# A Three-Helix Minibinder on the Mobile Domain of a PEP-Utilising Enzyme

## The surface under the binder

The surface covered by the binder is built from two helices of the target and the loops beside them. It is largely nonpolar, with prolines and leucines in prominent places, but it also offers a glutamate, a histidine and several exposed stretches of backbone. The target is a bacterial PEP-utilising enzyme mobile domain-containing protein, and the sequence used here may be one domain of it. The binder is an 80-residue minibinder of three helices, all of which contribute to the interface.

Every structure and every outcome below is computed by a structure prediction model, and none has been tested at the bench.

Target sequence: MGVAGSPGTVKGTARVILDPTDPYALEPGDILVAPLTDPSWTPLFLTAGAVVVDVGGQRSHAVIVSRELGLPCVISVTDGTKRITDGSEIEVNGSTGEVRIL

Starting design: RNRALNRRYRGMSPKDVDKLIERLYRTFADELEEDAEEQGKEDRERYIRRVRRIAKRNFRKVRRILIEYIREARREERRS

Backbone model:
Amino acid sequence: MGVAGSPGTVKGTARVILDPTDPYALEPGDILVAPLTDPSWTPLFLTAGAVVVDVGGQRSHAVIVSRELGLPCVISVTDGTKRITDGSEIEVNGSTGEVRIL
Amino acid sequence: RNRALNRRYRGMSPKDVDKLIERLYRTFADELEEDAEEQGKEDRERYIRRVRRIAKRNFRKVRRILIEYIREARREERRS
């Protein structure tokens, strides 16, 4: 479904977040599903179990921060924020770029 | 359910959490400066102020969440 950004595999609850200013959107260990991330999103990565973004490259904010923290990250999941249902269980494989809806 | 998060933060003290947040804040500051250059001079300061305010608030909240999460994980380890 996407491109590998940062290695690792995690199953968890998808949280589709469009606005980083909502402090209650992500519970610890949830999978952050976003259209893209910029520096204002960095604090959410601390509690995320994995990161999935619709848009991004290997130099994007999502990849850089995910690799620094050791988070699984999948990028370039076209329309992922529309295709992945908030609250659904998903498996993120940041080593292969696969995102599976469970 | 929180196994990946437990593994990532296992054994960290509040001081260790503060060091992690400081390191991430430095990465954030570097990225913010680069991103702000794309906004042009007149909008740069407004962009930086807004993003800093959002990030400061969110870092403070996430720090509290993370410390409580680590304390809960330590209690569970002692019981087992």

In the starting design, helix 1 of the binder places L5 against the target's P28, G29 and T47, while the side chains of R8 and Y9 hydrogen-bond to the backbone of the target's A48 and L46. Helix 2 lays L20, I21 and L24 over L46 of the target and pairs R23 with the target's E68. Helix 3 brings F59 and V62 to the target's P43 and L46, and its R57 and N58 hydrogen-bond to the backbone of the loop at T21 and P20. Each mutant is built on the current lead, the best design so far, and its replacements are carried forward only when the model prefers it to that lead.

## The centre of helix 2 and the edge of helix 3

The first mutant carries L24F. In the starting design, which is the first current lead, L24 sits on helix 2 of the binder and rests against the target's L46 and L69. Predicted affinity is essentially unchanged, so leucine stays. The phenylalanine still meets L46 and L69 and also reaches T42, V65 and E68 of the target. A larger nonpolar side chain probably suits this nonpolar patch about as well as leucine does, though the contacts do not show why the wider reach brings no gain.

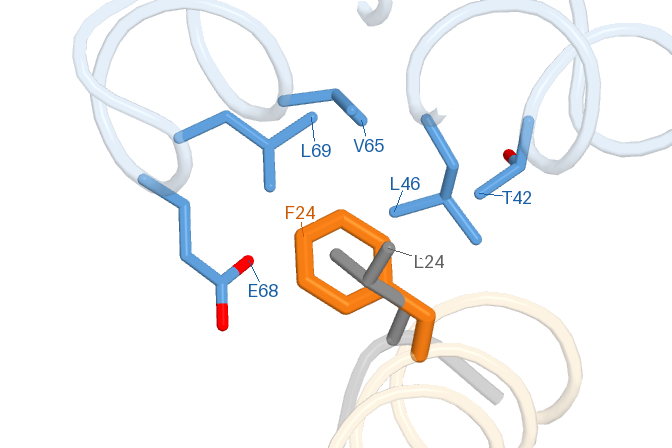
Close-up of L24F, with the old side chain in gray, the new one in orange and the target's T42, L46, V65, E68 and L69 in blue. Here and below, any dashes link polar atoms that lie close in one sampled model; the text goes by what most predictions agree on, which may be fewer bonds.

N58E changes a polar residue on helix 3. The side chain of N58 hydrogen-bonds to the backbone of the target's P20 and lies against P43. The model rates the mutant level with the current lead, which is kept. The whole binder moves somewhat on the target, and E58 now sits against P39 and S40 instead. Binder residues L5, L20 and I21 each give up a contact, while L24 and T27 gain some. These exchanges may offset one another, which would fit a polar side chain being tolerated at this edge.

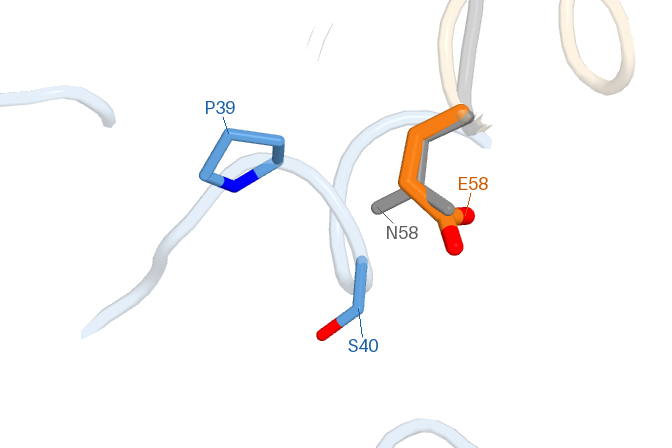
Close-up of N58E, with the old binder laid onto the new pose and the target's P39 and S40 drawn.

## The arginine of helix 1 and two phenylalanines

The next mutant joins R8Y + I21A. On helix 1, the side chain of R8 hydrogen-bonds to the backbone of the target's A48 and rests against L71; on helix 2, I21 covers part of the target's L46. Together the two replacements make the design less likely to bind, by the model, and neither is kept. The model places neither new side chain with confidence, so no new contacts can be read. Losing the arginine's charge and reach, and trimming isoleucine to a much smaller alanine, could each contribute, and this mutant cannot separate them.

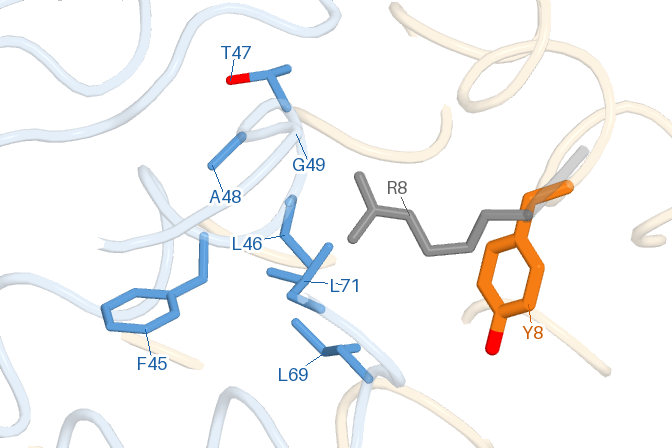
Close-up of R8Y, with the target's F45, L46, T47, A48, G49, L69 and L71 drawn.

F28M + A36S falls entirely on helix 2. F28 lies against the target's P39, whereas A36 has no lasting contact with the target. This pair is predicted to strengthen binding, and both replacements enter the current lead. M28 keeps its hold on P39, and two neighbouring binder residues gain contacts, L24 with the target's T42 and L32 with P39. Methionine is nonpolar like phenylalanine but more flexible, which may ease the fit around it. Still, the two replacements arrive together, and the share of each is unknown.

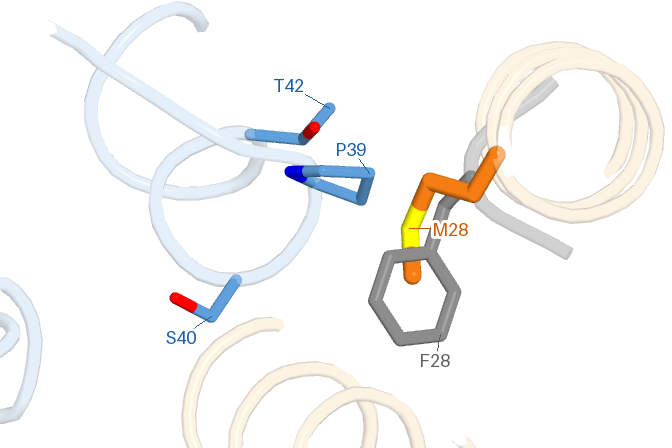
Close-up of F28M, with the target's P39, S40 and T42 drawn.

F59L replaces the aromatic residue that helix 3 sets against the target's T42, P43 and L46. The modelled interaction gets weaker, and F59 is retained. Because the position of L59 is uncertain in the model, its contacts cannot be listed. Leucine is smaller than phenylalanine and lacks its flat ring, so it probably covers this three-residue patch less fully.

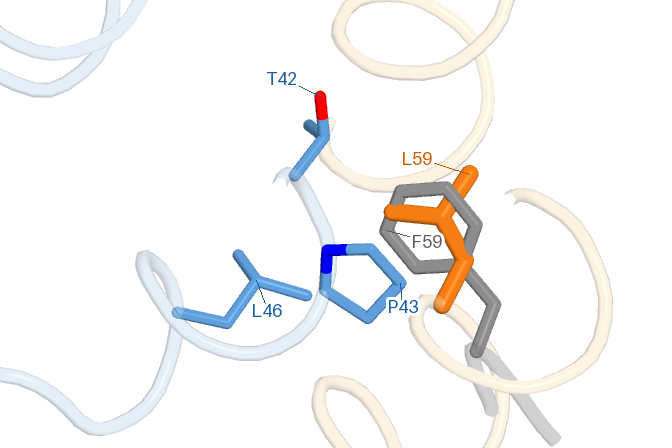
Close-up of F59L, with the variant laid onto the earlier design's pose and the target's T42, P43 and L46 drawn.

R8Y now appears without a partner. R8 still hydrogen-bonds through its side chain to the backbone of the target's A48 and touches L71. The replacement alone is expected to hurt binding badly, and the arginine remains. The tyrosine has no dependable position in the model. Since tyrosine can also form hydrogen bonds, the likelier loss is the length and positive charge of arginine. This mutant shows that R8Y is costly by itself, though it leaves open what I21A added in the earlier pair.

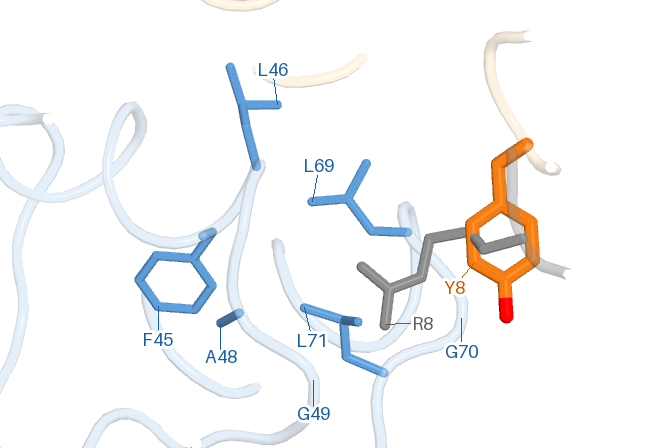
Close-up of R8Y, with the target's F45, L46, A48, G49, L69, G70 and L71 drawn.

## Along helix 2

E31P + L66F spans two helices of the binder. E31, on helix 2, sits against the target's P39 and H61; L66, on helix 3, only grazes the target's L46. Predicted affinity is much lower, and neither replacement is adopted. The model is unsure where either new side chain goes. Proline fits poorly inside a helix, so E31P may well disturb helix 2 itself, but the pair does not reveal how much L66F matters.

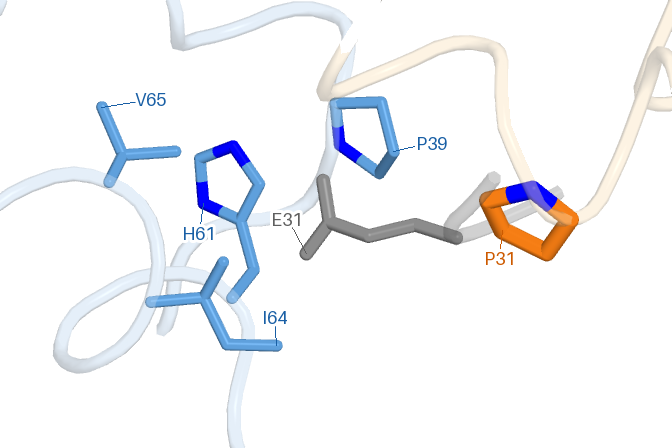
Close-up of E31P, with the variant laid onto the earlier design's pose and the target's P39, H61, I64 and V65 drawn.

R23I removes a charged residue from helix 2. R23 forms a salt bridge with the target's E68 and lies along it. By the model, the mutant is less likely to bind, and the current lead keeps its arginine. I23 finds no stable partner on the target, and two other binder contacts disappear, N2 with G29 and E31 with H61. The simplest inference concerns charge: isoleucine cannot pair with a glutamate.

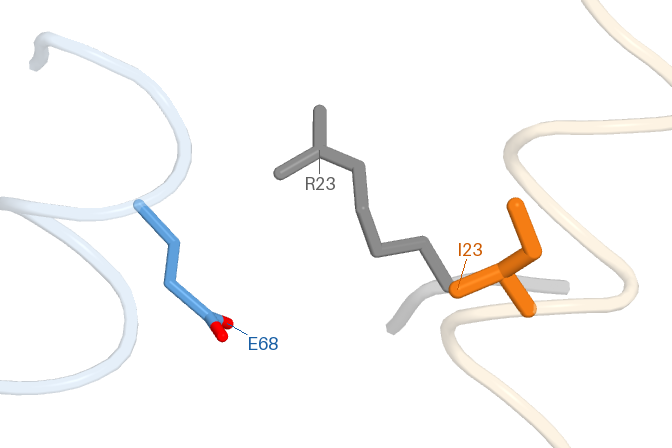
Close-up of R23I, with the target's E68 drawn.

T27M lies one helical turn further along. T27 is a small side chain that makes only light contact with the target's I64 and E68. With methionine here, the model expects stronger binding, and T27M joins the current lead. M27 rests firmly against E68, although N2 no longer touches the target's G29. The longer side chain probably covers surface that threonine is too short to reach.

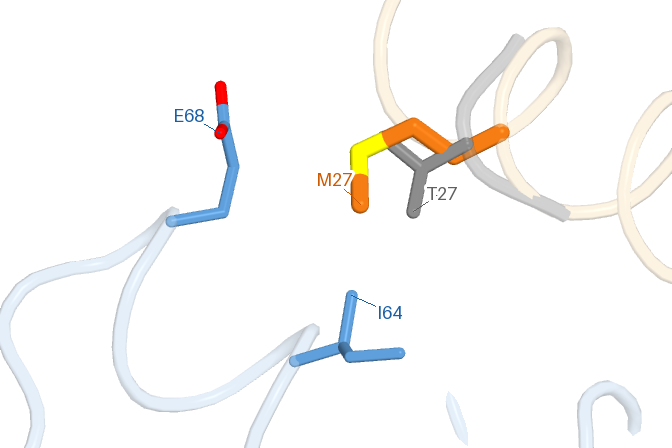
Close-up of T27M, with the target's I64 and E68 drawn.

D35L + S80Q changes two positions away from the interface, D35 near the end of helix 2 and S80 at the last residue of the chain. Neither has a lasting contact with the target. Even so, the pair is expected to help, and both replacements are carried forward. L35 and Q80 also stay clear of the target, and the only new contact is between the binder's L5 and the target's T47. The contacts do not explain the gain, nor do they say which replacement is responsible.

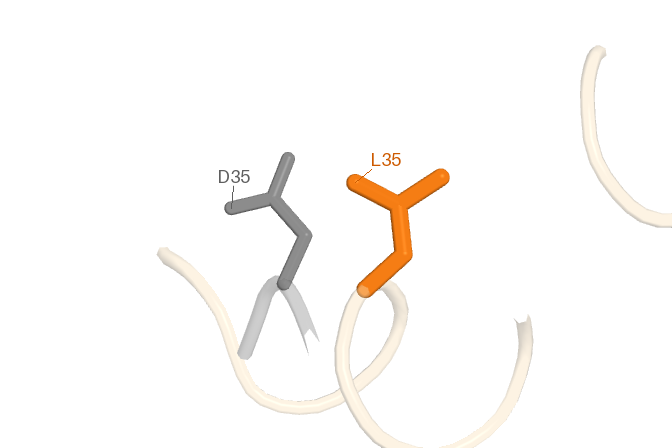
Close-up of D35L, where no target residue is close enough to be drawn.

## Helix 1 and the nonpolar core

L5S alters the start of helix 1, where L5 sits against the target's P28 and T47. The modelled interaction becomes far weaker, so leucine stays. S5 makes no stable contact with the target. Y9 loses L46 and I54 loses P20, while the side chain of R64 gains a hydrogen bond to the target's Y24. Serine is short and polar, and it probably leaves uncovered the nonpolar surface that leucine fills.

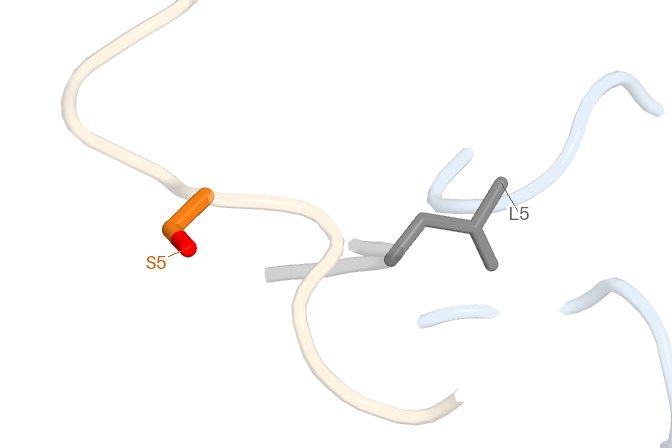
Close-up of L5S, with the old binder laid onto the new pose and no target residue close enough to be drawn.

L24K + K61R brings in one charged residue and exchanges another. L24, on helix 2, touches the target's T42, L46 and L69; K61, on helix 3, lies against P23 and Y24 in a target loop. This combination is predicted to weaken binding severely, and the current lead is unchanged. Neither new side chain is placed reliably. A positive charge set among leucines is a plausible cause, whereas K61R preserves the charge at its position, but the two are not tried separately here.

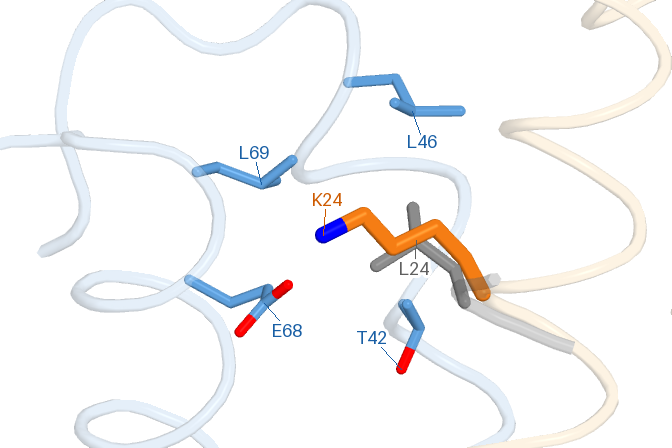
Close-up of L24K, with the variant laid onto the earlier design's pose and the target's T42, L46, E68 and L69 drawn.

N58W returns to the edge of helix 3. The side chain of N58 hydrogen-bonds to the backbone of the target's P20, and it also rests against P23 and P43. Predicted affinity drops sharply, and asparagine is kept. The model gives no trustworthy position for the tryptophan. Its bulk is the likelier problem, because N58E also gives up the hydrogen bond to P20 and yet holds level with its own, earlier lead.

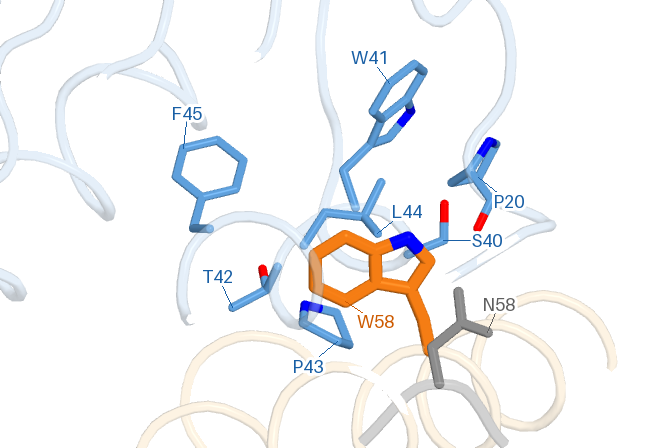
Close-up of N58W, with the variant laid onto the earlier design's pose and the target's P20, S40, W41, T42, P43, L44 and F45 drawn.

L24I swaps one nonpolar side chain for another of the same size. L24 still spans the target's T42, L46 and L69. The mutant is less likely to bind, by the model, and is set aside. I24 holds only L69. Elsewhere, Y9 loses L46 and I54 loses P20 and S40, though M28 gains T42. Isoleucine branches closer to the backbone than leucine does, which may limit how far it extends across this patch.

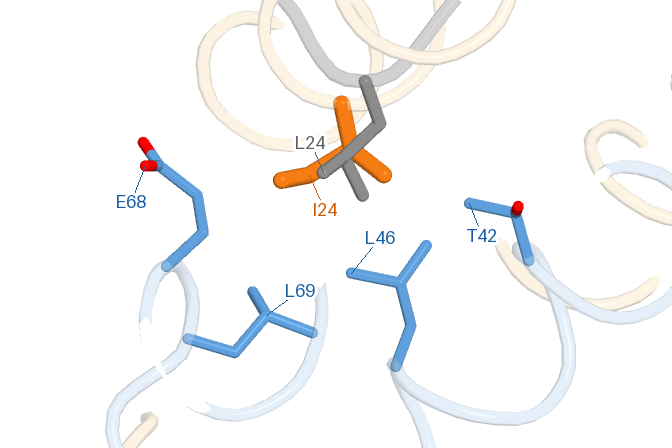
Close-up of L24I, with the target's T42, L46, E68 and L69 drawn.

## Where helices 2 and 3 meet the target's prolines

A55L enlarges a small residue on helix 3. A55 makes only passing contact with the target's P39, S40 and P43. The mutant is more likely to bind, by the model, and A55L becomes part of the current lead. L55 settles against P43. On helix 2, M28 now reaches the target's T42, H61 and V65 as well as P39, while I54 loses P20. The larger nonpolar side chain probably fills space beside the proline that alanine leaves open.

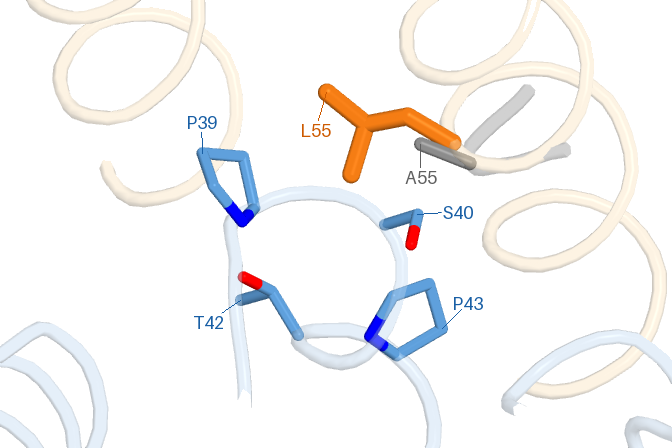
Close-up of A55L, with the target's P39, S40, T42 and P43 drawn.

R3I sits near the start of helix 1, where R3 has no lasting contact with the target. The model sees no real difference, and the arginine remains. I3 does not engage the target either, although L55 picks up P39 and S40. A position this detached from the target would be expected to matter little.

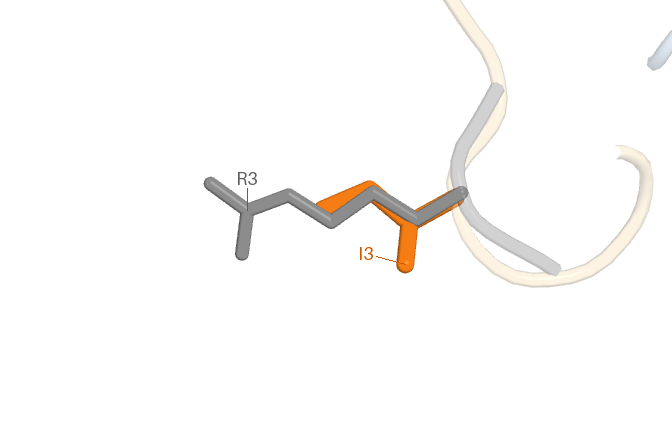
Close-up of R3I, where no target residue is close enough to be drawn.

F59L is tried again, now on the improved current lead. F59 still covers the target's T42, P43 and L46. This time the replacement is expected to hurt a great deal, and phenylalanine stays. L59 merely skims T42, and the binder shifts on the target. L20 and I21 lose L46 and L24 loses T42, while L24 gains V65 and E68 and the side chain of R8 gains a hydrogen bond to the backbone of L46. As before, the smaller side chain without a ring probably cannot cover the patch.

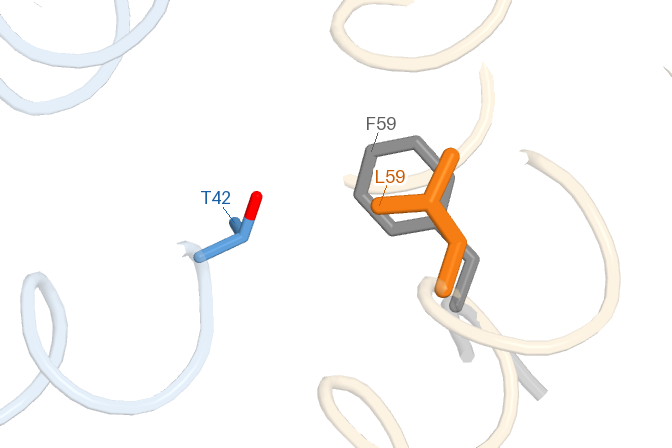
Close-up of F59L, with the old binder laid onto the new pose and the target's T42 drawn.

M28L changes the methionine that lies against the target's P39, T42, H61 and V65. Predicted affinity is lower, and methionine is kept. L28 retains P39 and T42 but not H61 or V65. L24 also loses T42, and L55 gains S40. Leucine is shorter than methionine, which probably explains the lost reach.

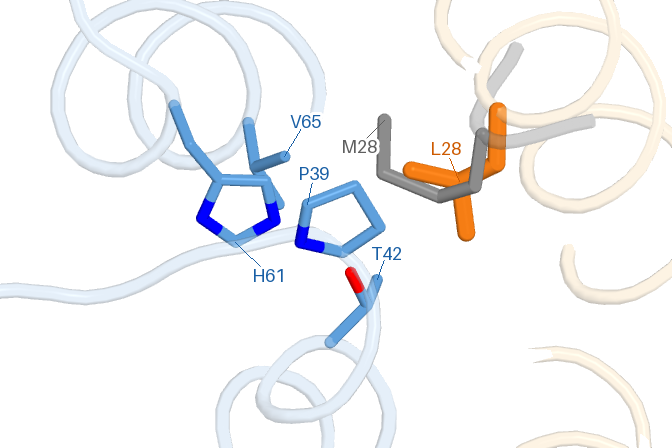
Close-up of M28L, with the target's P39, T42, H61 and V65 drawn.

L5N + K61I pairs helix 1 with helix 3. L5 touches the target's P28, and K61 lies against P23 and Y24. The two together leave predicted affinity about where it was, and the current lead stands. N5 moves to the target's V10 and G29, and its side chain hydrogen-bonds to the backbone of K11; I61 keeps both P23 and Y24. R8 gains hydrogen bonds to the backbone of F45 and L46, while Y9 exchanges L46 for P28. Asparagine's polar side chain may recover through a hydrogen bond part of what leucine provides by nonpolar contact, but the effect of each replacement remains hidden.

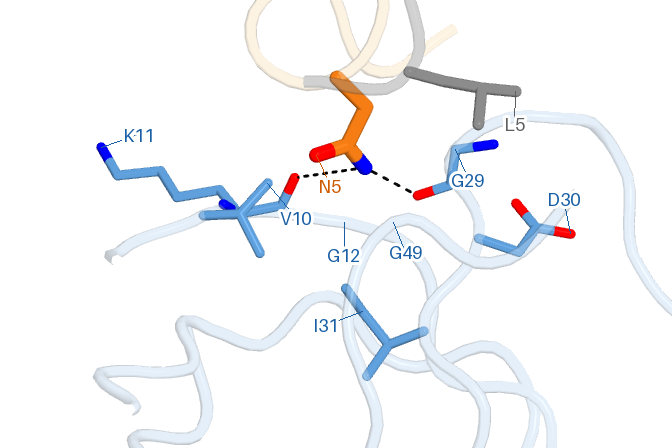
Close-up of L5N, with the old binder laid onto the new pose and the target's V10, K11, G12, G29, D30, I31 and G49 drawn.

## The resulting interface

The best design is the lead that emerges from A55L. It differs from the starting design by F28M, A36S, T27M, D35L, S80Q and A55L, and the model rates it far more likely to bind than the start.

Final design: RNRALNRRYRGMSPKDVDKLIERLYRMMADELEELSEEQGKEDRERYIRRVRRILKRNFRKVRRILIEYIREARREERRQ

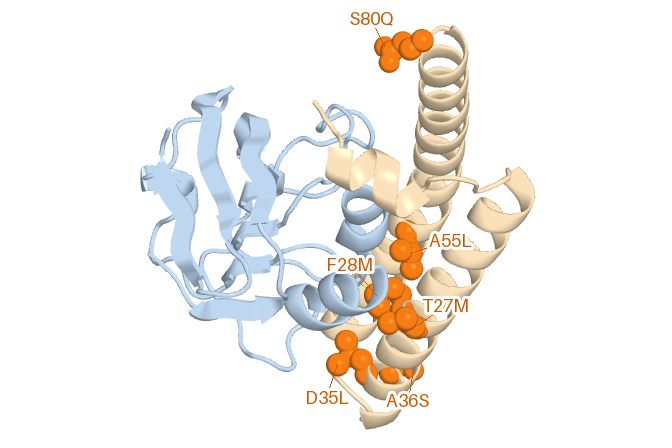
The whole final complex, with the target in pale blue, the binder in pale orange and the side chains that differ from the start as orange spheres.

## What this target wants from a binder

The predictions favor a broad nonpolar contact framed by a few well-placed polar ones. At its centre, position 24 of the binder faces the target's T42, L46 and L69. Leucine serves well there and phenylalanine about equally, while isoleucine loses ground; lysine appears only in a pair that fares very badly. Position 59 calls for an aromatic side chain against T42, P43 and L46, since leucine weakens the predicted binding on both occasions.

Around the target's P39 and P43, longer nonpolar side chains are favored. Leucine at position 55 is preferred to alanine, and methionine at position 28 to leucine. Whether methionine there also beats phenylalanine is less certain, because that change came with A36S. At position 27, methionine is preferred to threonine beside E68.

The polar contacts are specific. Position 23 favors an arginine that can pair with the target's E68, and position 8 favors an arginine that can hydrogen-bond to the backbone of A48. Position 58 accepts asparagine or glutamate, but not the bulk of tryptophan. At position 5, leucine is a sound choice and serine a poor one; asparagine holds level only alongside K61I, so its own merit is unsettled.

What to avoid follows from this: shortened side chains over the nonpolar patch, loss of the two arginines, and oversized residues at the edge near P20. Proline within helix 2 is also best avoided on general grounds, though the one mutant that has it carries L66F too. Finally, positions without target contact are not always neutral. R3I changes little, yet D35L + S80Q is predicted to help for reasons the contacts do not reveal.